Tuning a nanobody against a divalent cation tolerance protein

The target is a divalent cation tolerance protein from Streptomycetaceae: MSDEARILTVLTTTDDEAKARELAAGAIRQRVAACAQISAPVTSVYRWEGEVQSDPEWQVLFKTGEARYDDLEAYIRQAHDYDVPEIIATRVVRGGADYLAWVVEETSAPGT

The starting nanobody, numbered sequentially along its chain, is: EVQLVESGGGLVQAGGSLRLSCVASGITISGNLMAWYRQPPGNERDWVATILDEKTKYADSVKGRFTVSRDNAKNTLYLQMNSLEPEDTATYYCWDFYYRIWGQGTLVTVSS

Predicted complex (target, then binder):
């Protein structure tokens, strides 16, 4: 039994496209994610202070090995400008073997 | 060999100050997400502070008293601890998220 099938997608959101780009690029540079997709703007609908709000946000979807989740979460909390950022992980149950292996490789600690 | 070595711990009276150092060898810490943690006697390791580039974040219990900084020329992470309290007694560790390595720790004892 190997851990190669244990890949997560991790979602966060921000109300600033420049911040979304920063979050994505930084995670790759820190090797806590293999890649990230930044969405077109989405409409976030939620209740706040008794009122339903509707605001544009950008989603950033990361792919990482499950072994790096705590590091990715720490990175997002450090780099994000929200006090309580959305950080949601979803387990990848199946995927292309070469792609999943690449995600693990790109999130491994360098030559230790 | 790759290692992080903490120093600067010792015995200090409540209200005093200490500066901890974490010197890296075999790796370069410039640009890495790094953190200080501490482990009080008989307890689990707790997060203290995190630094990425110029951005720093702190646990509520140390805000306003502790300052994390980095000197890239000396390949060293610092923790300036002011207004020390007996609850700050712990072994302090530095952690590099990119290389996923811990230092050996340095003991800080704050007497009342």
């Amino acid at each position: 039994m190997s851990d190669e099938a244990r890949i997560l997608t991790v979602l966060t959101t921000t109300d600033d496209e420049a911040k979304a780009r920063e979050l994505a690029a930084g995670a790759i540079r820190q090797r806590v994610a293999a890649c990230a997709q930044i969405s077109a703007p989405v409409t976030s609908v939620y209740r706040w202070e008794g009122e339903v709000q509707s605001d544009p946000e950008w989603q950033v979807l990361f792919k990482t090995g499950e072994a790096r989740y705590d590091d990715l979460e720490a990175y997002i909390r450090q780099a994000h400008d929200y006090d309580v950022p959305e950080i949601i992980a979803t387990r990848v149950v199946r995927g292309g073997a070469d792609y999943l292996a690449w995600v693990v490789e790109e999130t491994s600690a360098p030559g230790t | 060999e790759v290692q992080l070595v903490e120093s600067g711990g010792g015995l200090v009276q409540a209200g005093g100050s200490l500066r901890l150092s974490c010197v890296a060898s075999g790796i370069t810490i410039s640009g890495n997400l790094m953190a200080w943690y501490r482990q009080p006697p008989g307890n689990e390791r707790d997060w203290v502070a995190t630094i990425l580039d110029e951005k720093t974040k702190y646990a509520d219990s140390v805000k306003g008293r502790f300052t994390v900084s980095r000197d890239n020329a000396k390949n060293t992470l610092y923790l300036q601890m002011n207004s020390l309290e007996p609850e700050d007694t712990a072994t302090y560790y530095c952690w590099d998220f990119y290389y996923r390595i811990w230092g050996q720790g340095t003991l800080v004892t704050v007497s009342s």

Every structure here is computed, and the effect of each substitution is inferred from those predictions rather than measured.

Binder R100, in CDR3, forms a salt bridge with target D71 and packs against A109 and the like-charged R68. Can you tell me whether R100Y gains or loses affinity? Prediction: it loses affinity. Tyrosine keeps the packing but cannot pair its charge with D71, a possible reason for the drop. The starting design remains the incumbent, our best so far.

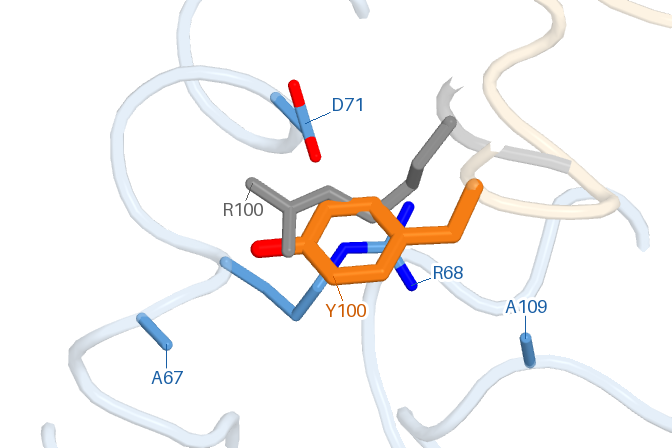
R100Y beside target R68, D71 and A109, with the old side chain gray, the new one orange and target residues blue. Throughout, dashed lines are the polar contacts of just the one model drawn; some don't hold up in repeat predictions, and the text doesn't count them.

Next door, binder Y99 rests against target P110. Before we order Y99N, does it hurt binding? Prediction: yes, binding suffers. Asparagine only grazes target A109 and P110, and binder R100 loses its salt bridge. A broad aromatic face probably suits the proline ring better than a small amide does.

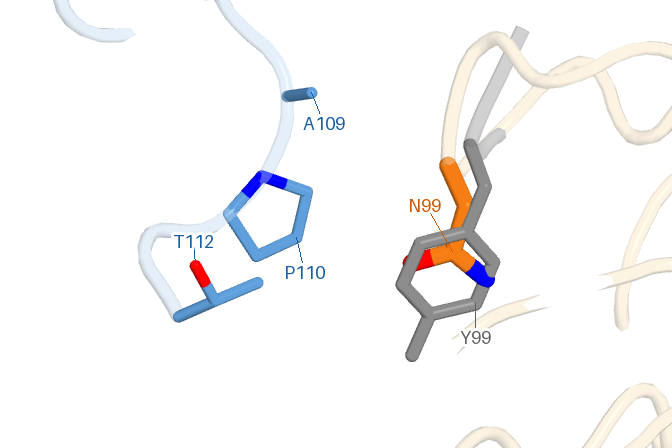
Y99N with target A109, P110 and T112.

Return to binder R100 and its contacts with target R68, D71 and A109. Does binding survive R100H intact? Prediction: no, it weakens sharply. The mutant cannot be placed on the target with confidence, so we have no contacts to read. Histidine, shorter and mostly uncharged, may be a poor stand-in for arginine.

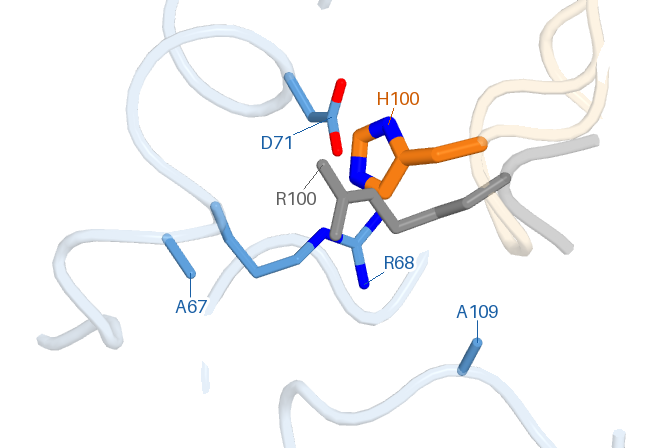
R100H laid onto the incumbent's pose, near target R68, D71 and A109.

In CDR2, binder L52 packs on target Y75 and Q78, and K55 hydrogen-bonds to the backbone from Q78 to H80. In CDR3, Y98 lies against target Q30, R31 and P110. Are L52V, K55R and Y98L together an improvement? Prediction: no, a large regression. No reliable complex emerges, and we cannot say which substitution is responsible.

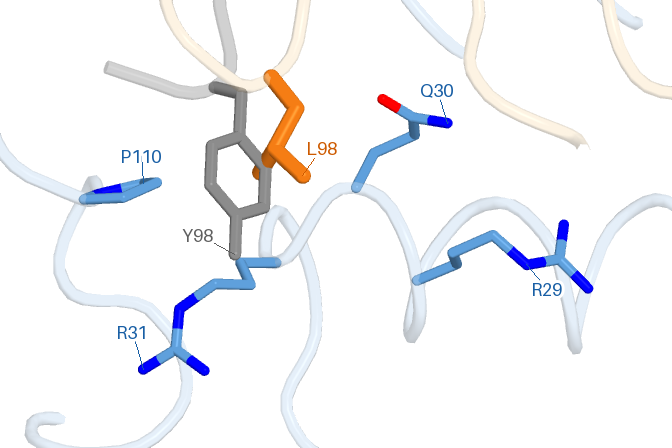
Y98L with target R29, Q30, R31 and P110.

Take binder Y98 alone, with those same three neighbors. Would you expect Y98P to gain or lose affinity? Prediction: it gains affinity, and becomes the incumbent. Proline packs only on target Q30, but binder L33 now packs there too, and binder T50 and W95 gain hydrogen bonds to target Q78 and D71. Proline may hold CDR3 in a favorable shape. Notice that the R100 salt bridge disappears, so it is evidently dispensable.

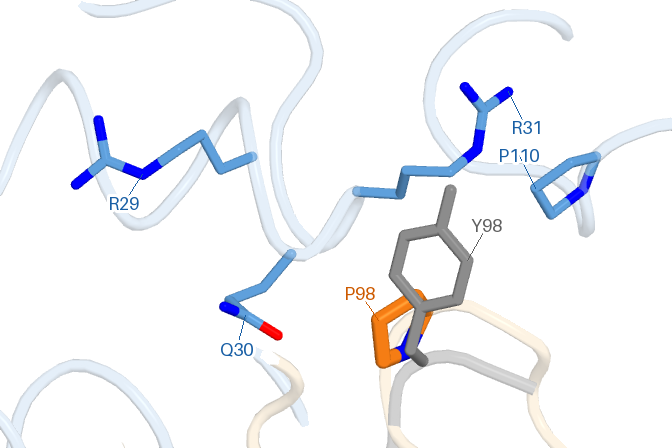
Y98P with target R29, Q30, R31 and P110.

Binder K55 bonds to the backbone of target Q78 and A79, P98 touches Q30, and Y99 touches P110. Before we commit to K55N, P98Y and Y99N together, do they hurt binding? Prediction: yes, badly. N55 loses the A79 bond, Y98 regains its old contacts, and N99 scarcely reaches the target. The mutant undoes a helpful substitution and repeats a harmful one, so K55N cannot be judged separately.

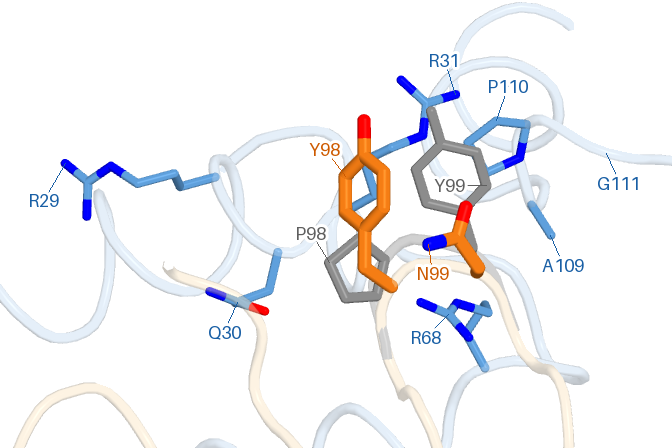
P98Y and Y99N with target Q30, R31, A109 and P110.

In CDR1, binder L33 makes a backbone hydrogen bond to target Q30 and packs against Q30, Y75 and Q78. Does binding come through L33R intact? Prediction: no, it weakens greatly, and no dependable pose is found. The likely trouble is a charge pushed into an uncharged patch with nothing to neutralize it.

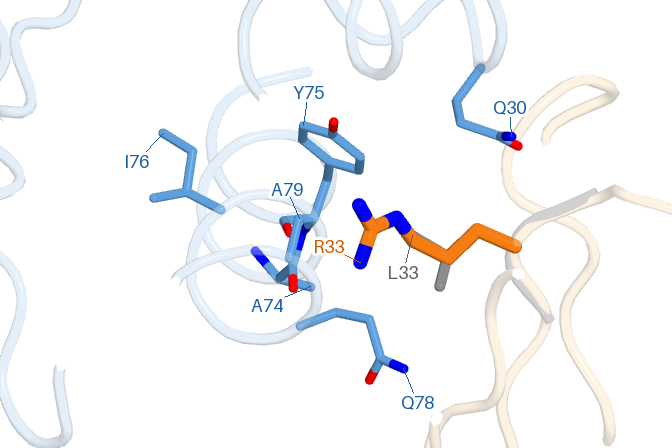
L33R laid onto the incumbent's pose, near target Q30, A74, Y75 and Q78.

Stay with binder L33, nestled among target Q30, Y75 and Q78. Does L33M improve binding? Prediction: yes, and it is the new incumbent. Methionine keeps all of leucine's contacts and adds target A74, while binder L52 regains packing on Y75. A longer, flexible, nonpolar chain seems to fill this space better.

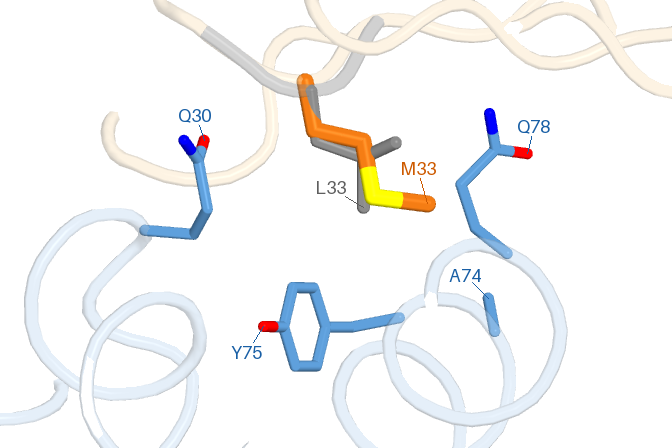
L33M with target Q30, A74, Y75 and Q78.

Binder F97, in CDR3, packs on target D71 and A74 and makes a backbone hydrogen bond to R68. Tell me, does F97N gain or lose affinity? Prediction: it loses affinity. Asparagine adds hydrogen bonds to target R68 and the D71 backbone, and the R100 salt bridge returns. But the ring's packing goes, as do binder M33's packing on Q30 and W95's bond to D71. The new polar contacts apparently fail to repay those losses.

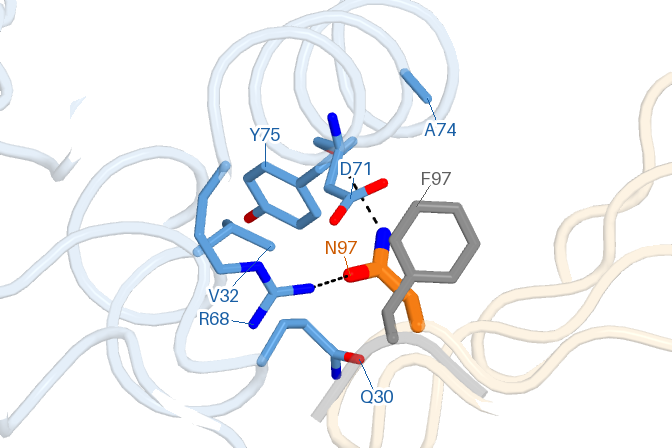
F97N with target R68, D71, A74 and Y75.

Binder T56, in CDR2, only brushes target Q78, while F97 covers D71 and A74 and Y99 leans on P110. Before we order T56P, F97T and Y99W together, will binding suffer? Prediction: no, it actually improves, and all three pass into the incumbent. P56 stays peripheral, T97 keeps only the backbone bond to R68, and W99 packs on P110. Tryptophan's larger face may help, but no substitution can claim the credit alone.

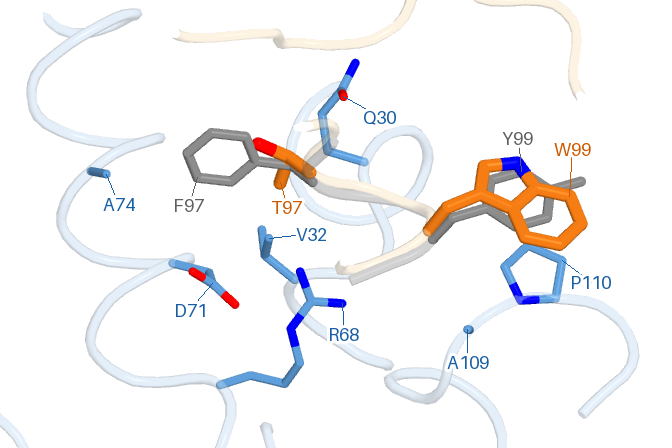
F97T and Y99W with target R68, D71, A74 and P110.

Binder M33 packs against target Q30, A74, Y75 and Q78. Does binding survive M33L intact in this new setting? Prediction: no, it weakens. Leucine gives up the A74 contact, mirroring the earlier comparison and supporting the idea that methionine's reach matters.

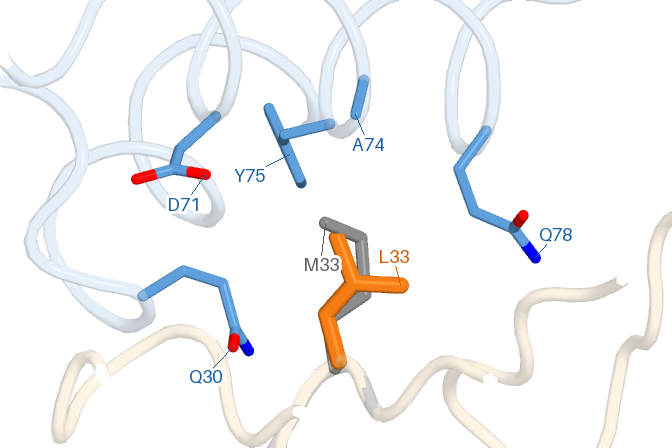
M33L with target Q30, A74, Y75 and Q78.

Binder T97 holds just its backbone bond to target R68. Is T97N an improvement? Prediction: no, a large regression. Asparagine again adds hydrogen bonds to R68 and the D71 backbone, and again binder M33 loses its packing on Q30. It may be nudging the neighboring loop out of place. More hydrogen bonds need not make a better design.

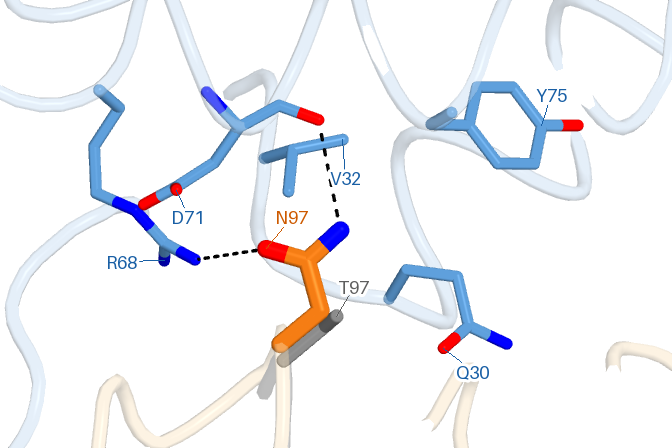
T97N with target Q30, R68, D71 and Y75.

Binder P56 makes only glancing contact with target Q78. Would you say P56Q gains or loses affinity? Prediction: neither, and the incumbent stays. Glutamine is just as remote, although binder K55 recovers a bond to the Q78 backbone. This position seems to ask little of its side chain.

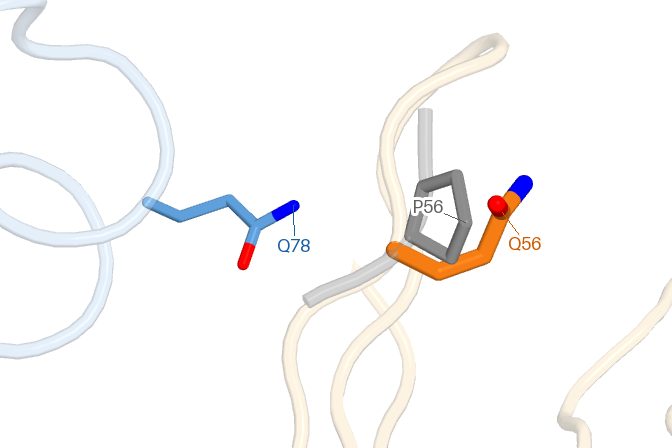
P56Q with target Q78.

Binder I51, in CDR2, hardly meets target Q78, T97 bonds to R68, and P98 now packs on Q30 and R31. Before I51L, T97Y and P98H go on the order sheet, do they hurt binding? Prediction: yes, severely. L51 remains marginal, Y97 packs on target D71 and A74, and H98 bonds to the R29 backbone and touches R31 and P110, leaving Q30. Losing the proline is a plausible cause, though this mutant cannot isolate it.

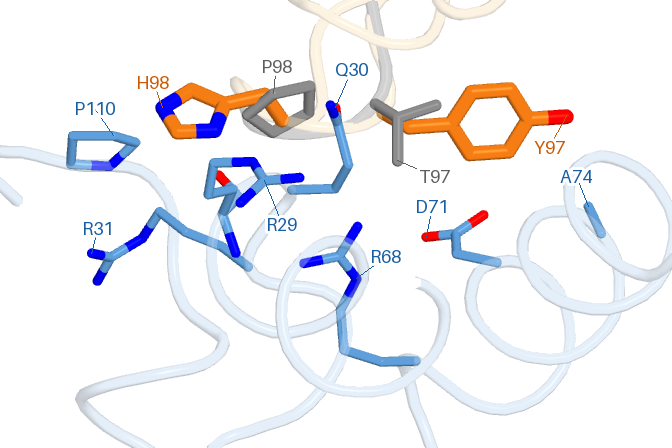
P98H and T97Y with target R29, Q30, R31, D71 and A74.

Consider binder M33 again, against target Q30, A74, Y75 and Q78. Does binding withstand M33R? Prediction: no, it falls steeply, with no trustworthy placement on the target. Arginine has length to spare, so its charge and bulky tip are the likelier problem.

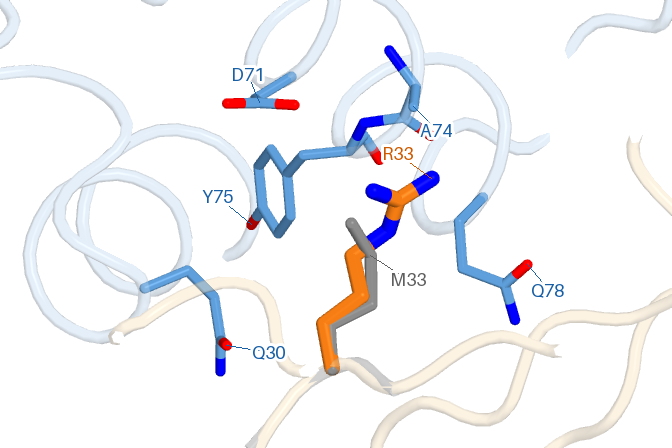
M33R laid onto the incumbent's pose, near target Q30, A74, Y75 and Q78.

Binder I51 lies at the edge of contact with target Q78. Does I51L by itself improve binding? Prediction: no, it is neither better nor worse, and we keep the incumbent. Leucine is equally detached. That points to the CDR3 substitutions as the likely trouble in the triple mutant containing I51L.

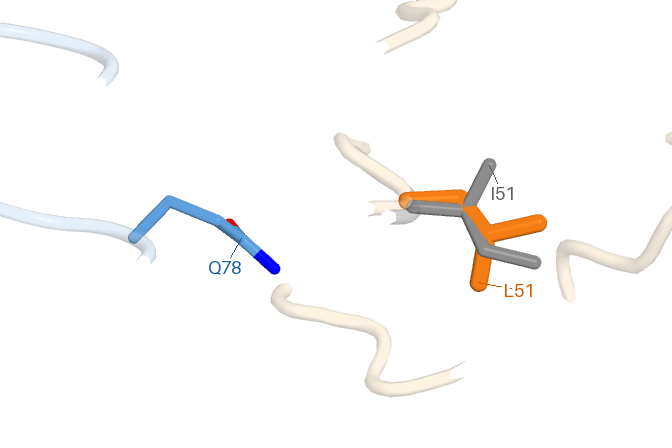
I51L with target Q78.

Binder N32, in CDR1, only skims target Q30. Can you tell me whether N32F gains or loses affinity? Prediction: it loses affinity. Phenylalanine also scarcely meets Q30, so the contacts do not explain the result.

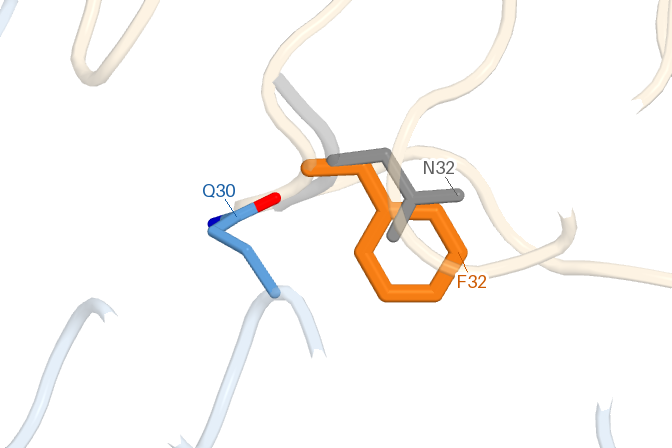
N32F with target Q30.

The best design overall carries L33M, T56P, F97T, Y98P and Y99W, and is predicted to bind far better than the start, with a confidently modelled interface: EVQLVESGGGLVQAGGSLRLSCVASGITISGNMMAWYRQPPGNERDWVATILDEKPKYADSVKGRFTVSRDNAKNTLYLQMNSLEPEDTATYYCWDTPWRIWGQGTLVTVSS

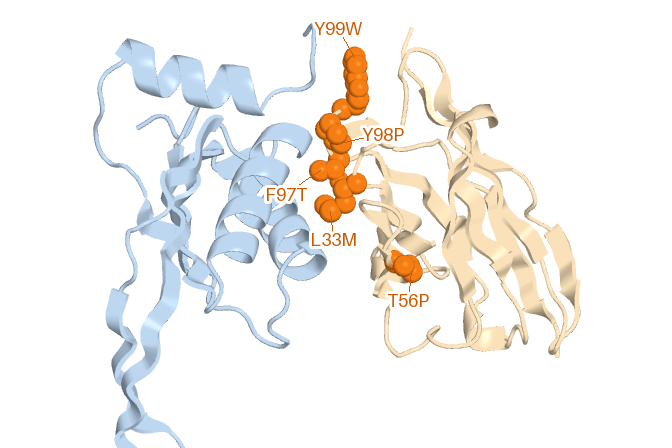
The final complex, with the target pale blue, the binder pale orange and side chains that differ from the start as orange spheres.

So what does this target want? The predictions favor a flexible, nonpolar side chain at binder position 33, with methionine best among those tried, filling the space between target Q30, A74, Y75 and Q78. They favor proline at 98 against target Q30 and R31, an aromatic ring at 99 on P110, and arginine at 100 over tyrosine or histidine, although the best design lacks its salt bridge. Threonine serves at 97, where the backbone bonds to target R68.

Around that core, binder G31 bonds to target Q30 through its backbone, while T50, L52, K55 and K57 gather around Q78, though none was tested alone. Binder positions 51 and 56 tolerate the swaps tried. The predictions argue against arginine at 33, asparagine at 97 or 99 and phenylalanine at 32, and against choosing a substitution merely because it adds hydrogen bonds.